The starting design is a 91-residue minibinder that lies across the β-strands of a DUF1579 domain-containing protein from Lysobacter. Everything said here about structure and binding comes from computation, with no experiment behind it.

The target sequence is: MSLKLILFGLAAMATASTALAVDPWTTGGLNTPANHIVGLWRTQAAVGPCGSGQTPIQIRNTLQFHAGGTLVESVPPGIPRVEGLGTWKYNPDTRQWRLHLLFDWWLPDGSYDGYSTVDRKLLMSNDGKRIAGPVRSVRYAANGSVIAELCGHAVSTRQ

The starting binder is: MKKPPIRIKPLENGLEAVVPDPDDPDQILLVKALAKFFNVDPVIIKGPGPISEEIVEKAKKILEEGSTDDEIMKLLMQLMSKHPDLDFDDD

Predicted structure:
Amino acid sequence: MSLKLILFGLAAMATASTALAVDPWTTGGLNTPANHIVGLWRTQAAVGPCGSGQTPIQIRNTLQFHAGGTLVESVPPGIPRVEGLGTWKYNPDTRQWRLHLLFDWWLPDGSYDGYSTVDRKLLMSNDGKRIAGPVRSVRYAANGSVIAELCGHAVSTRQ
Amino acid sequence: MKKPPIRIKPLENGLEAVVPDPDDPDQILLVKALAKFFNVDPVIIKGPGPISEEIVEKAKKILEEGSTDDEIMKLLMQLMSKHPDLDFDDD
């Protein structure tokens, strides 16, 4: 085999390899049932005070789930909270995911204003493109006392 | 007095639901829309009284006629907004 043919084959393989062969983690991580949740999702939620007849508040945000059981939730600008950070887990017997996230609240002067927790239970559609389930959220004052409980539901669409 | 919440129990090969008002067609439709959204069968619906075959057949017809994924999602959000305390049971 000539040296010119080997060099041409290595160059062609190097360009294809940088696009394809340097991603061995995707096949292993993304193909497990638990990691079907991994990726980017747009969420619409409707939540209000638990047990009330009040009209739910409509919320849109973005969720990103990571392999290894972590997640990030975005928030619109101008809201005095930060991004939510959290964890997820999967039950293969029920094919259900659960997530738990926290975010802090800050007053306009930069002083701490407590935090919220969010818990969601999730089932995924058969085609893997949608998740849905109940949302439960607790608002805590800076001293840790409960000041509000929110109930509702969310749907998310894979991006 | 507040009505008890709709409760959903995912099963290995299906869905079980407890509806507080089996005479409310929207509760039956919500459970069946969830089952269709998740693509699970069988669906077991329990309540304080019998569920009429007429309500069940009406819900099936609605879901067959409006069965795109977008239509099912919009229907679910509409129905779930009326039941914000609906919950999934597990373990």

The binder's first helix sets Phe37 against target Arg130, Ile131 and Ala132, and Phe38 against target Leu123, Met124 and Ala132. Nearby, binder Pro10 meets target Leu123, and binder Asn39 rests on target Asn126. The third helix spreads Met73, Met77 and Met80 over a surface that includes target Gln44, His153 and Val155. The binder's acidic tail then runs along the strands, with Phe88 on target Lys121, Leu123, Gly133 and Pro134, and with Asp87 and Asp90 paired to target Lys121 and Arg98.

The first variant combines M73Q and L86E, and it seems from the prediction to bind far less strongly than the starting design, our baseline. Binder Met73 ordinarily lies against target Arg130 and Val155, while binder Leu86 leans on target His153. With both made polar, the binder has no reliable placement. Lost hydrophobic contact is a reasonable inference, but we cannot divide the blame between the swaps.

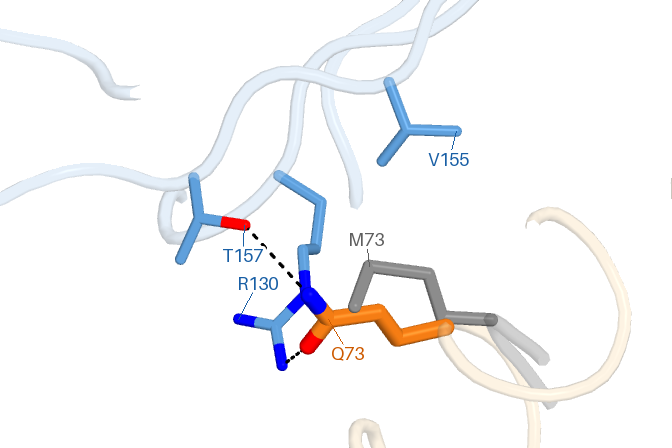
The M73Q swap is shown beside target Arg130, Val155 and Thr157, with the old side chain gray, the new one orange and the target's residues blue. These views use one predicted model apiece and draw its polar contacts as dashes; the text follows the consensus of the predictions, so the two can differ.

D90V is worth a look, because it is predicted to impair binding severely. Valine cannot keep the aspartate's salt bridge to target Arg98, and only grazes target Thr94 and Gln96. Although binder Phe37 gains a backbone hydrogen bond to target Arg130, the tail loses its backbone bonds to target Arg136 and Lys121. The charge pair may therefore help hold a longer stretch of tail in place.

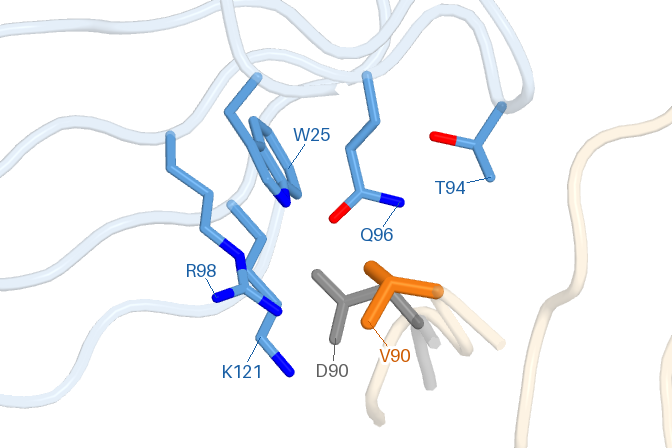
The D90V swap is shown with target Thr94, Gln96, Arg98 and Lys121.

Predicted binding with P84W worsens. The proline's backbone hydrogen bond with target Gly152 gives way to one from the tryptophan's backbone to target His153. Binder Pro10 picks up target Thr94, but the tail again lets go of its backbone bonds to target Arg136 and Lys121. Replacing a compact, rigid residue with a bulky one probably shifts the path of the loop.

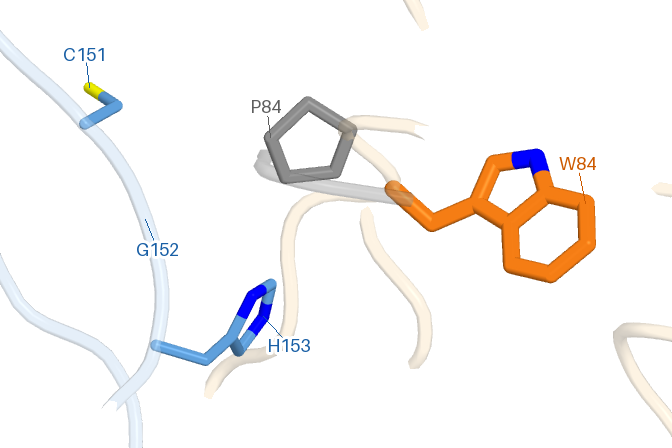
The P84W swap is shown next to target Cys151, Gly152 and His153.

The computed outcome of P84T with D90W is a large loss of binding. No trustworthy arrangement of the complex emerges, so there are no new contacts to read. The variant removes both the proline beside target Gly152 and the charge that pairs with target Arg98. Both positions have already proved sensitive, and either swap could contribute.

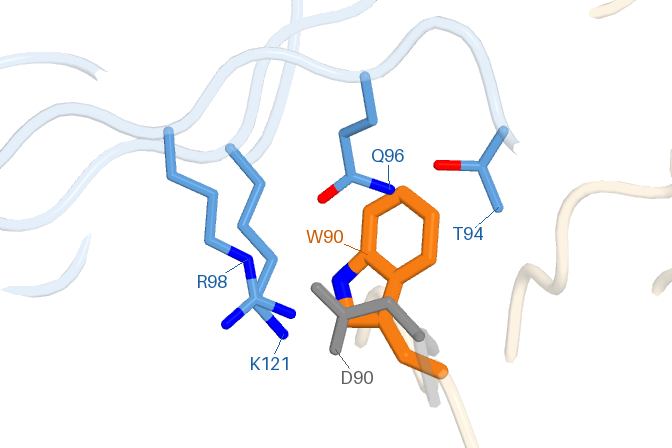
The D90W swap, with the variant laid onto the earlier design's pose, is shown near target Thr94, Gln96, Arg98 and Lys121.

On this prediction, H83S with P84W would make binding much weaker. Binder His83 hardly reaches target His153, whereas the serine hydrogen-bonds to the backbone of target Gly53 and Gln54. Binder Trp84 again bonds through its backbone to target His153, and the tail's bonds to target Arg136 again disappear. The serine's new contacts evidently do not rescue the tryptophan, and the starting design remains the baseline.

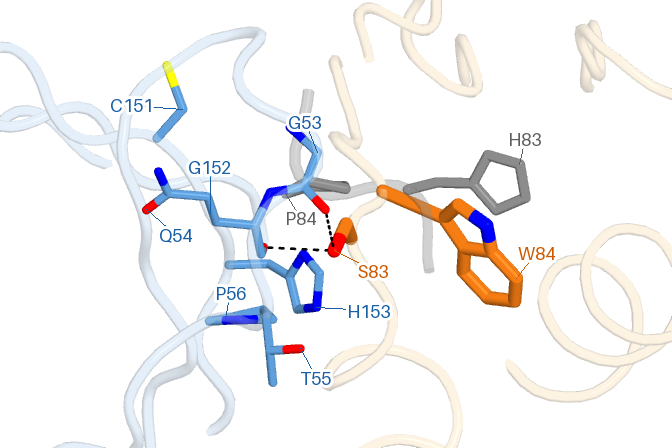
The H83S and P84W swaps are shown among target Gly53, Gln54, Gly152 and His153.

It seems that the N39E variant, as modelled, binds more strongly than the baseline. Where asparagine simply rests on target Asn126, glutamate makes a backbone hydrogen bond to it, bonds to the backbone of target Asp127 and forms a salt bridge with target Arg130. Elsewhere, binder Pro10 gains target Thr94 and binder Leu86 loses its bond to target Arg136. The closer engagement of this target loop plausibly outweighs having an acid near Asp127. N39E is carried forward into the baseline.

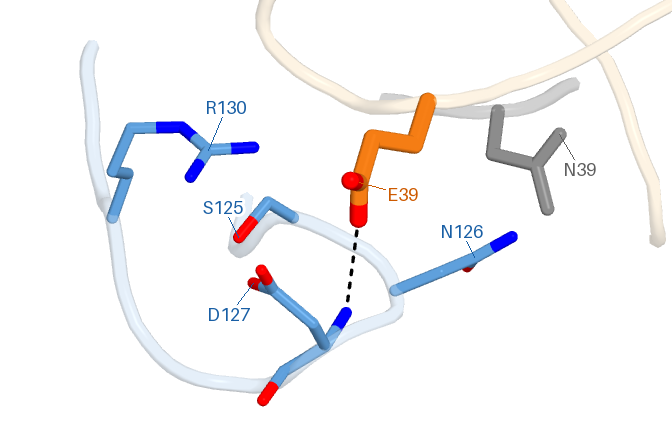
The N39E swap is shown with target Ser125, Asn126, Asp127 and Arg130.

P10N deserves a look, because it leaves predicted binding about where it is. Proline sits against target Thr94 and Leu123. Asparagine keeps the Leu123 contact and hydrogen-bonds to target Arg95 and the backbone of Thr94. Those bonds may only repay the cost of taking polar groups out of water, and the swap is not kept.

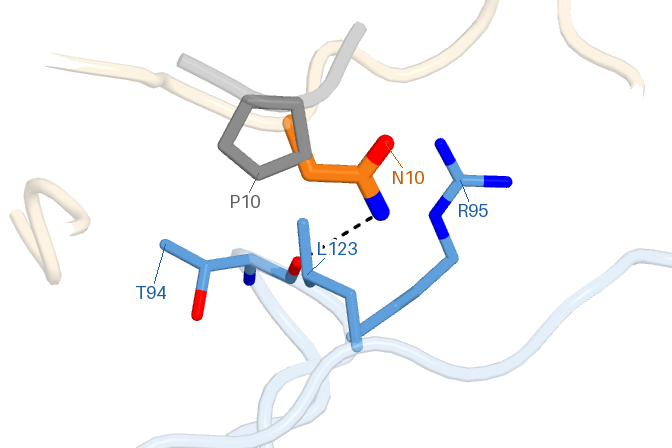
The P10N swap is shown beside target Thr94, Arg95 and Leu123.

Binding with D91E is expected to hold. The binder's last residue only brushes target Thr94, whether it is aspartate or glutamate. Lengthening an acid that has so little contact should change little, and the baseline keeps Asp91.

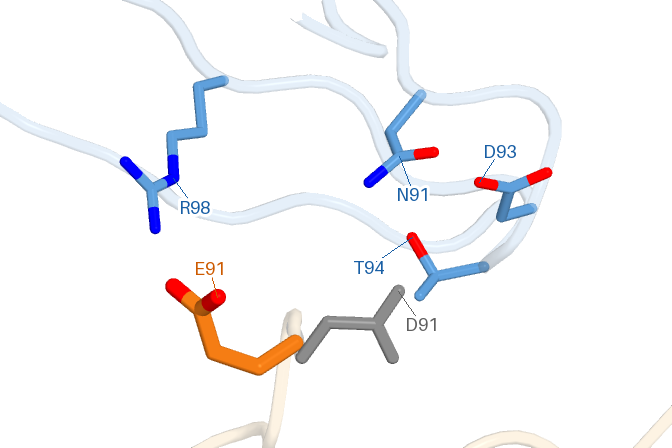
The D91E swap is shown near target Asn91, Asp93, Thr94 and Arg98.

The outcome of F37E with L86Q is a large predicted loss of binding. In the baseline, binder Phe37 covers target Arg130, Ile131, Ala132 and Val155, and binder Leu86 lies on target His153. The variant cannot be placed on the target with confidence. A carboxylate is probably a poor substitute for a ring on that mostly nonpolar patch, even with an arginine nearby, though the loss of leucine may matter too.

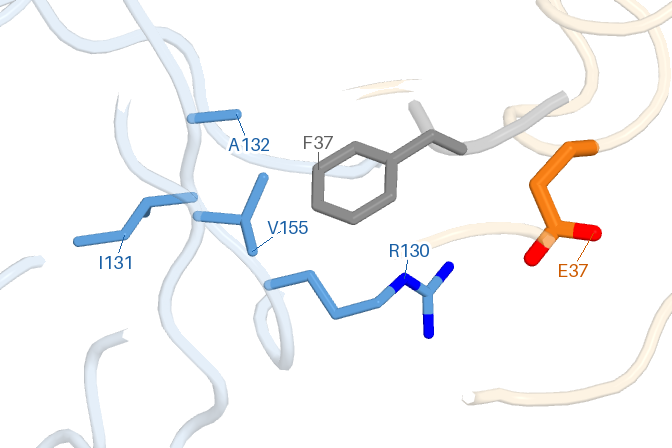
The F37E swap, with the variant laid onto the earlier design's pose, is shown against target Arg130, Ile131, Ala132 and Val155.

By this calculation, P84D would make binding far weaker. In the current baseline, binder Pro84 only skims target Cys151, Gly152 and His153. Aspartate is just as lightly engaged, while also brushing target Pro49 and Gly51. The contacts do not explain so large a drop. One possibility, consistent with the other swaps here, is that proline's constrained backbone shapes the tail.

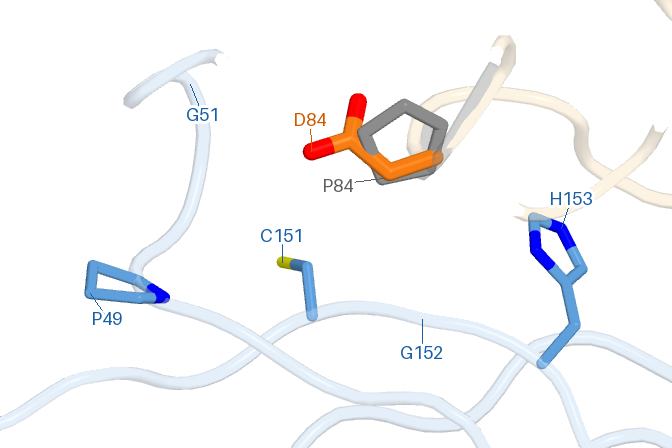
The P84D swap is shown with target Pro49, Gly51, Cys151, Gly152 and His153.

The D89P variant seems, in the model, to bind less strongly than the baseline. Binder Asp89 makes a backbone hydrogen bond to target Gln96, which proline scarcely contacts. Binder Phe88 trades its backbone bond to target Lys121 for one to Gln96, and binder Glu39 loses its bond to the backbone of target Asp127. Proline has no amide hydrogen and restricts the chain, and either property could unsettle this stretch.

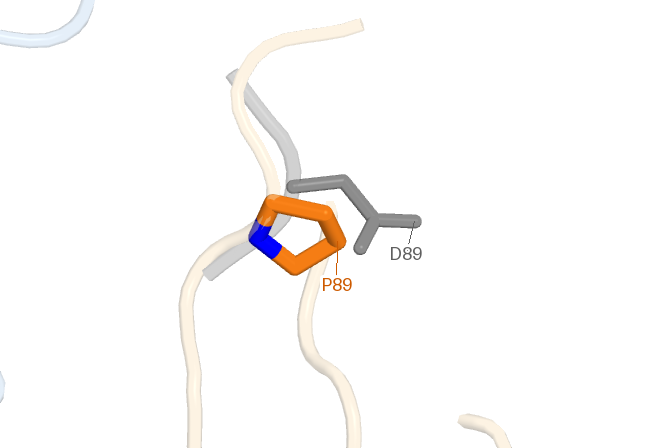
The D89P swap is shown with no target residue close enough to be drawn.

E39A with F88L merits attention, because the pair sharply impairs predicted binding. Alanine keeps the backbone bond to target Asn126 but gives up the glutamate's contacts with target Asp127 and Arg130. Leucine stays on target Lys121, Leu122, Leu123 and Pro134 and adds Gln96, but loses the ring's reach to Ala132 and Gly133, along with the backbone bond to Lys121. Binder Pro10 and Met77 also slip off target Thr94 and Ala46, respectively. Separate parts of the interface appear to loosen together.

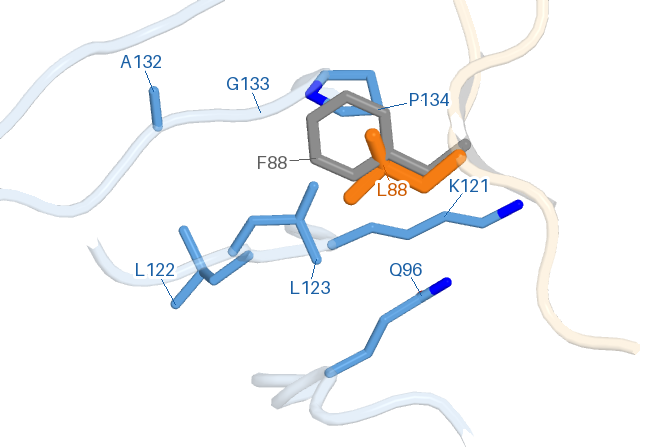
The F88L swap of this pair is shown among target Gln96, Lys121, Leu123, Ala132, Gly133 and Pro134.

Modelled binding with F88L alone worsens. Leucine again misses target Ala132 and Gly133, and the backbone bond to target Lys121 is again absent. Being hydrophobic is apparently not enough here, where a broad ring can span neighbouring strands. The drop is smaller than with the pair, which suggests that E39A carries its own cost in that variant.

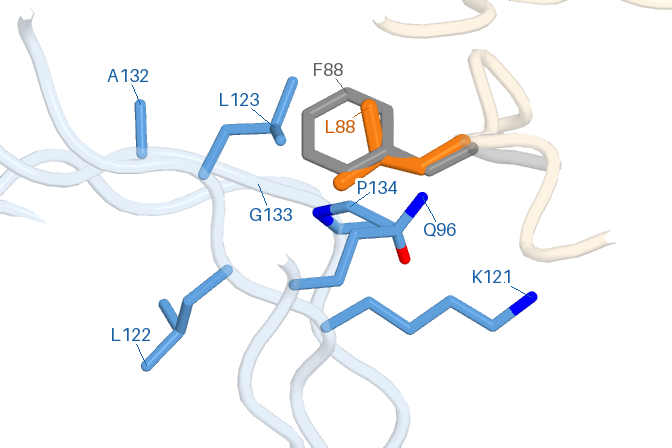
The lone F88L swap is shown with target Lys121, Leu122, Leu123, Ala132, Gly133 and Pro134.

The predicted outcome of E12Q with D89Q is no real change in binding. Binder positions 12 and 89 hydrogen-bond through their backbones to target Arg95 and Gln96, respectively, and the glutamines preserve those bonds. This suggests that proline's trouble at 89 lies in the backbone more than in the missing charge. Neither swap is kept.

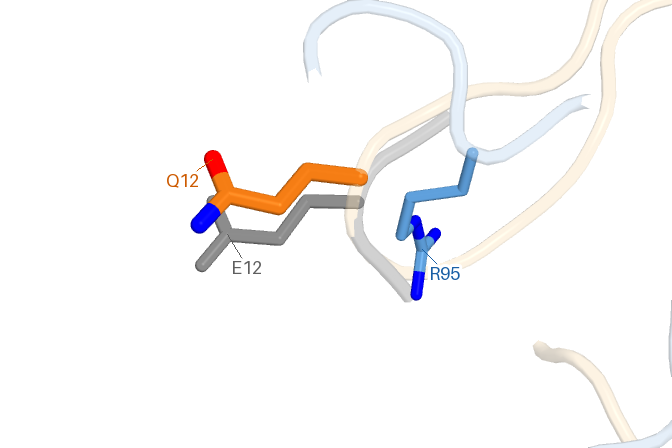
The E12Q swap is shown beside target Arg95.

On this prediction, P10M with E39L would make binding stronger. Methionine keeps the contact with target Leu123 and lies along target Arg95 in place of Thr94. Leucine retains the backbone bond to target Asn126 and still rests on Asp127, shedding both the salt bridge to Arg130 and the closeness of like charges. Binder Leu11 and Glu12 lose their backbone bonds to target Arg95, and Glu12 settles against it instead. Better nonpolar packing and relief of repulsion are both plausible, but neither swap is tested alone. Both enter the baseline.

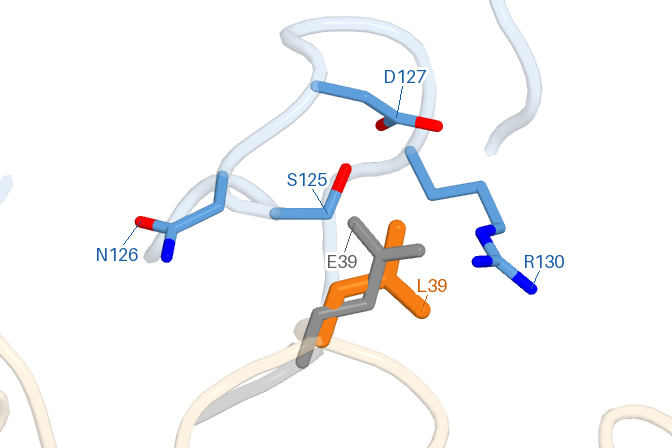
The E39L swap is shown with target Ser125, Asn126, Asp127 and Arg130.

The variant carrying E12D and P42A seems, by computation, to bind about as strongly as this new baseline. Binder Asp12 stays against target Arg95 and adds a salt bridge, while binder position 42 has no consistent target contact as either residue. Binder Leu11 regains its backbone bond to Arg95, and binder Asp90 gains packing against target Arg98. The additions bring no clear benefit, perhaps because water competes for such polar groups, and the swaps are left behind.

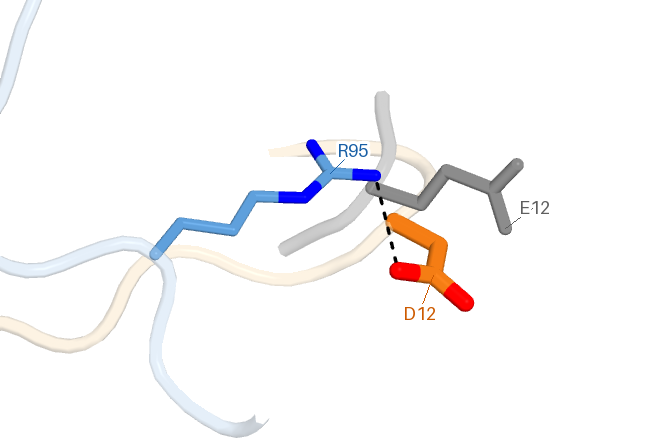
The E12D swap is shown next to target Arg95.

The best design overall differs from the start by P10M and N39L, the latter reached by way of glutamate. It is predicted to bind far better than the starting design, and its interface is modelled with confidence.

Its sequence is: MKKPPIRIKMLENGLEAVVPDPDDPDQILLVKALAKFFLVDPVIIKGPGPISEEIVEKAKKILEEGSTDDEIMKLLMQLMSKHPDLDFDDD

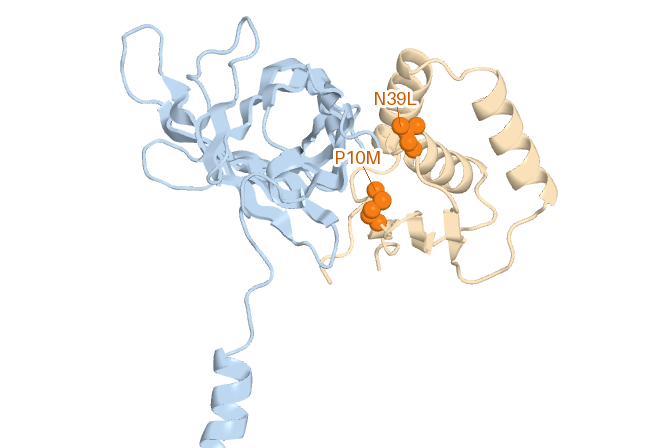
The whole final complex is shown with the target pale blue, the binder pale orange and the changed side chains, Met10 and Leu39, as orange spheres.

For this target, the predictions favor a hydrophobic core with charge pairs around it. They favor aromatic rings at binder positions 37, 38 and 88, gathered around target Leu123 and Ala132, although only Phe88 is tested singly and Phe38 is never varied. Binder Met73, Met77, Met80 and Leu86 extend the nonpolar cover over target Val155 and His153, and the paired swaps that put polar residues at 86 and at 37 or 73 fare very poorly. At the edge, the preferred combination is binder Met10, against target Arg95 and Leu123, with Leu39 against target Asp127. Glutamate also serves at 39, so reaching that loop may matter more than charge.

In the binder's tail, the predictions favor proline at 84, acids at 87 and 90 facing target Lys121 and Arg98, and a backbone free to hydrogen-bond at 88 and 89. They argue against replacing Pro84, shrinking Phe88, putting proline at 89 or making 90 hydrophobic. Conservative swaps at binder positions 12 and 91 appear tolerated, but an extra hydrogen bond or salt bridge at the rim does not by itself bring stronger predicted binding.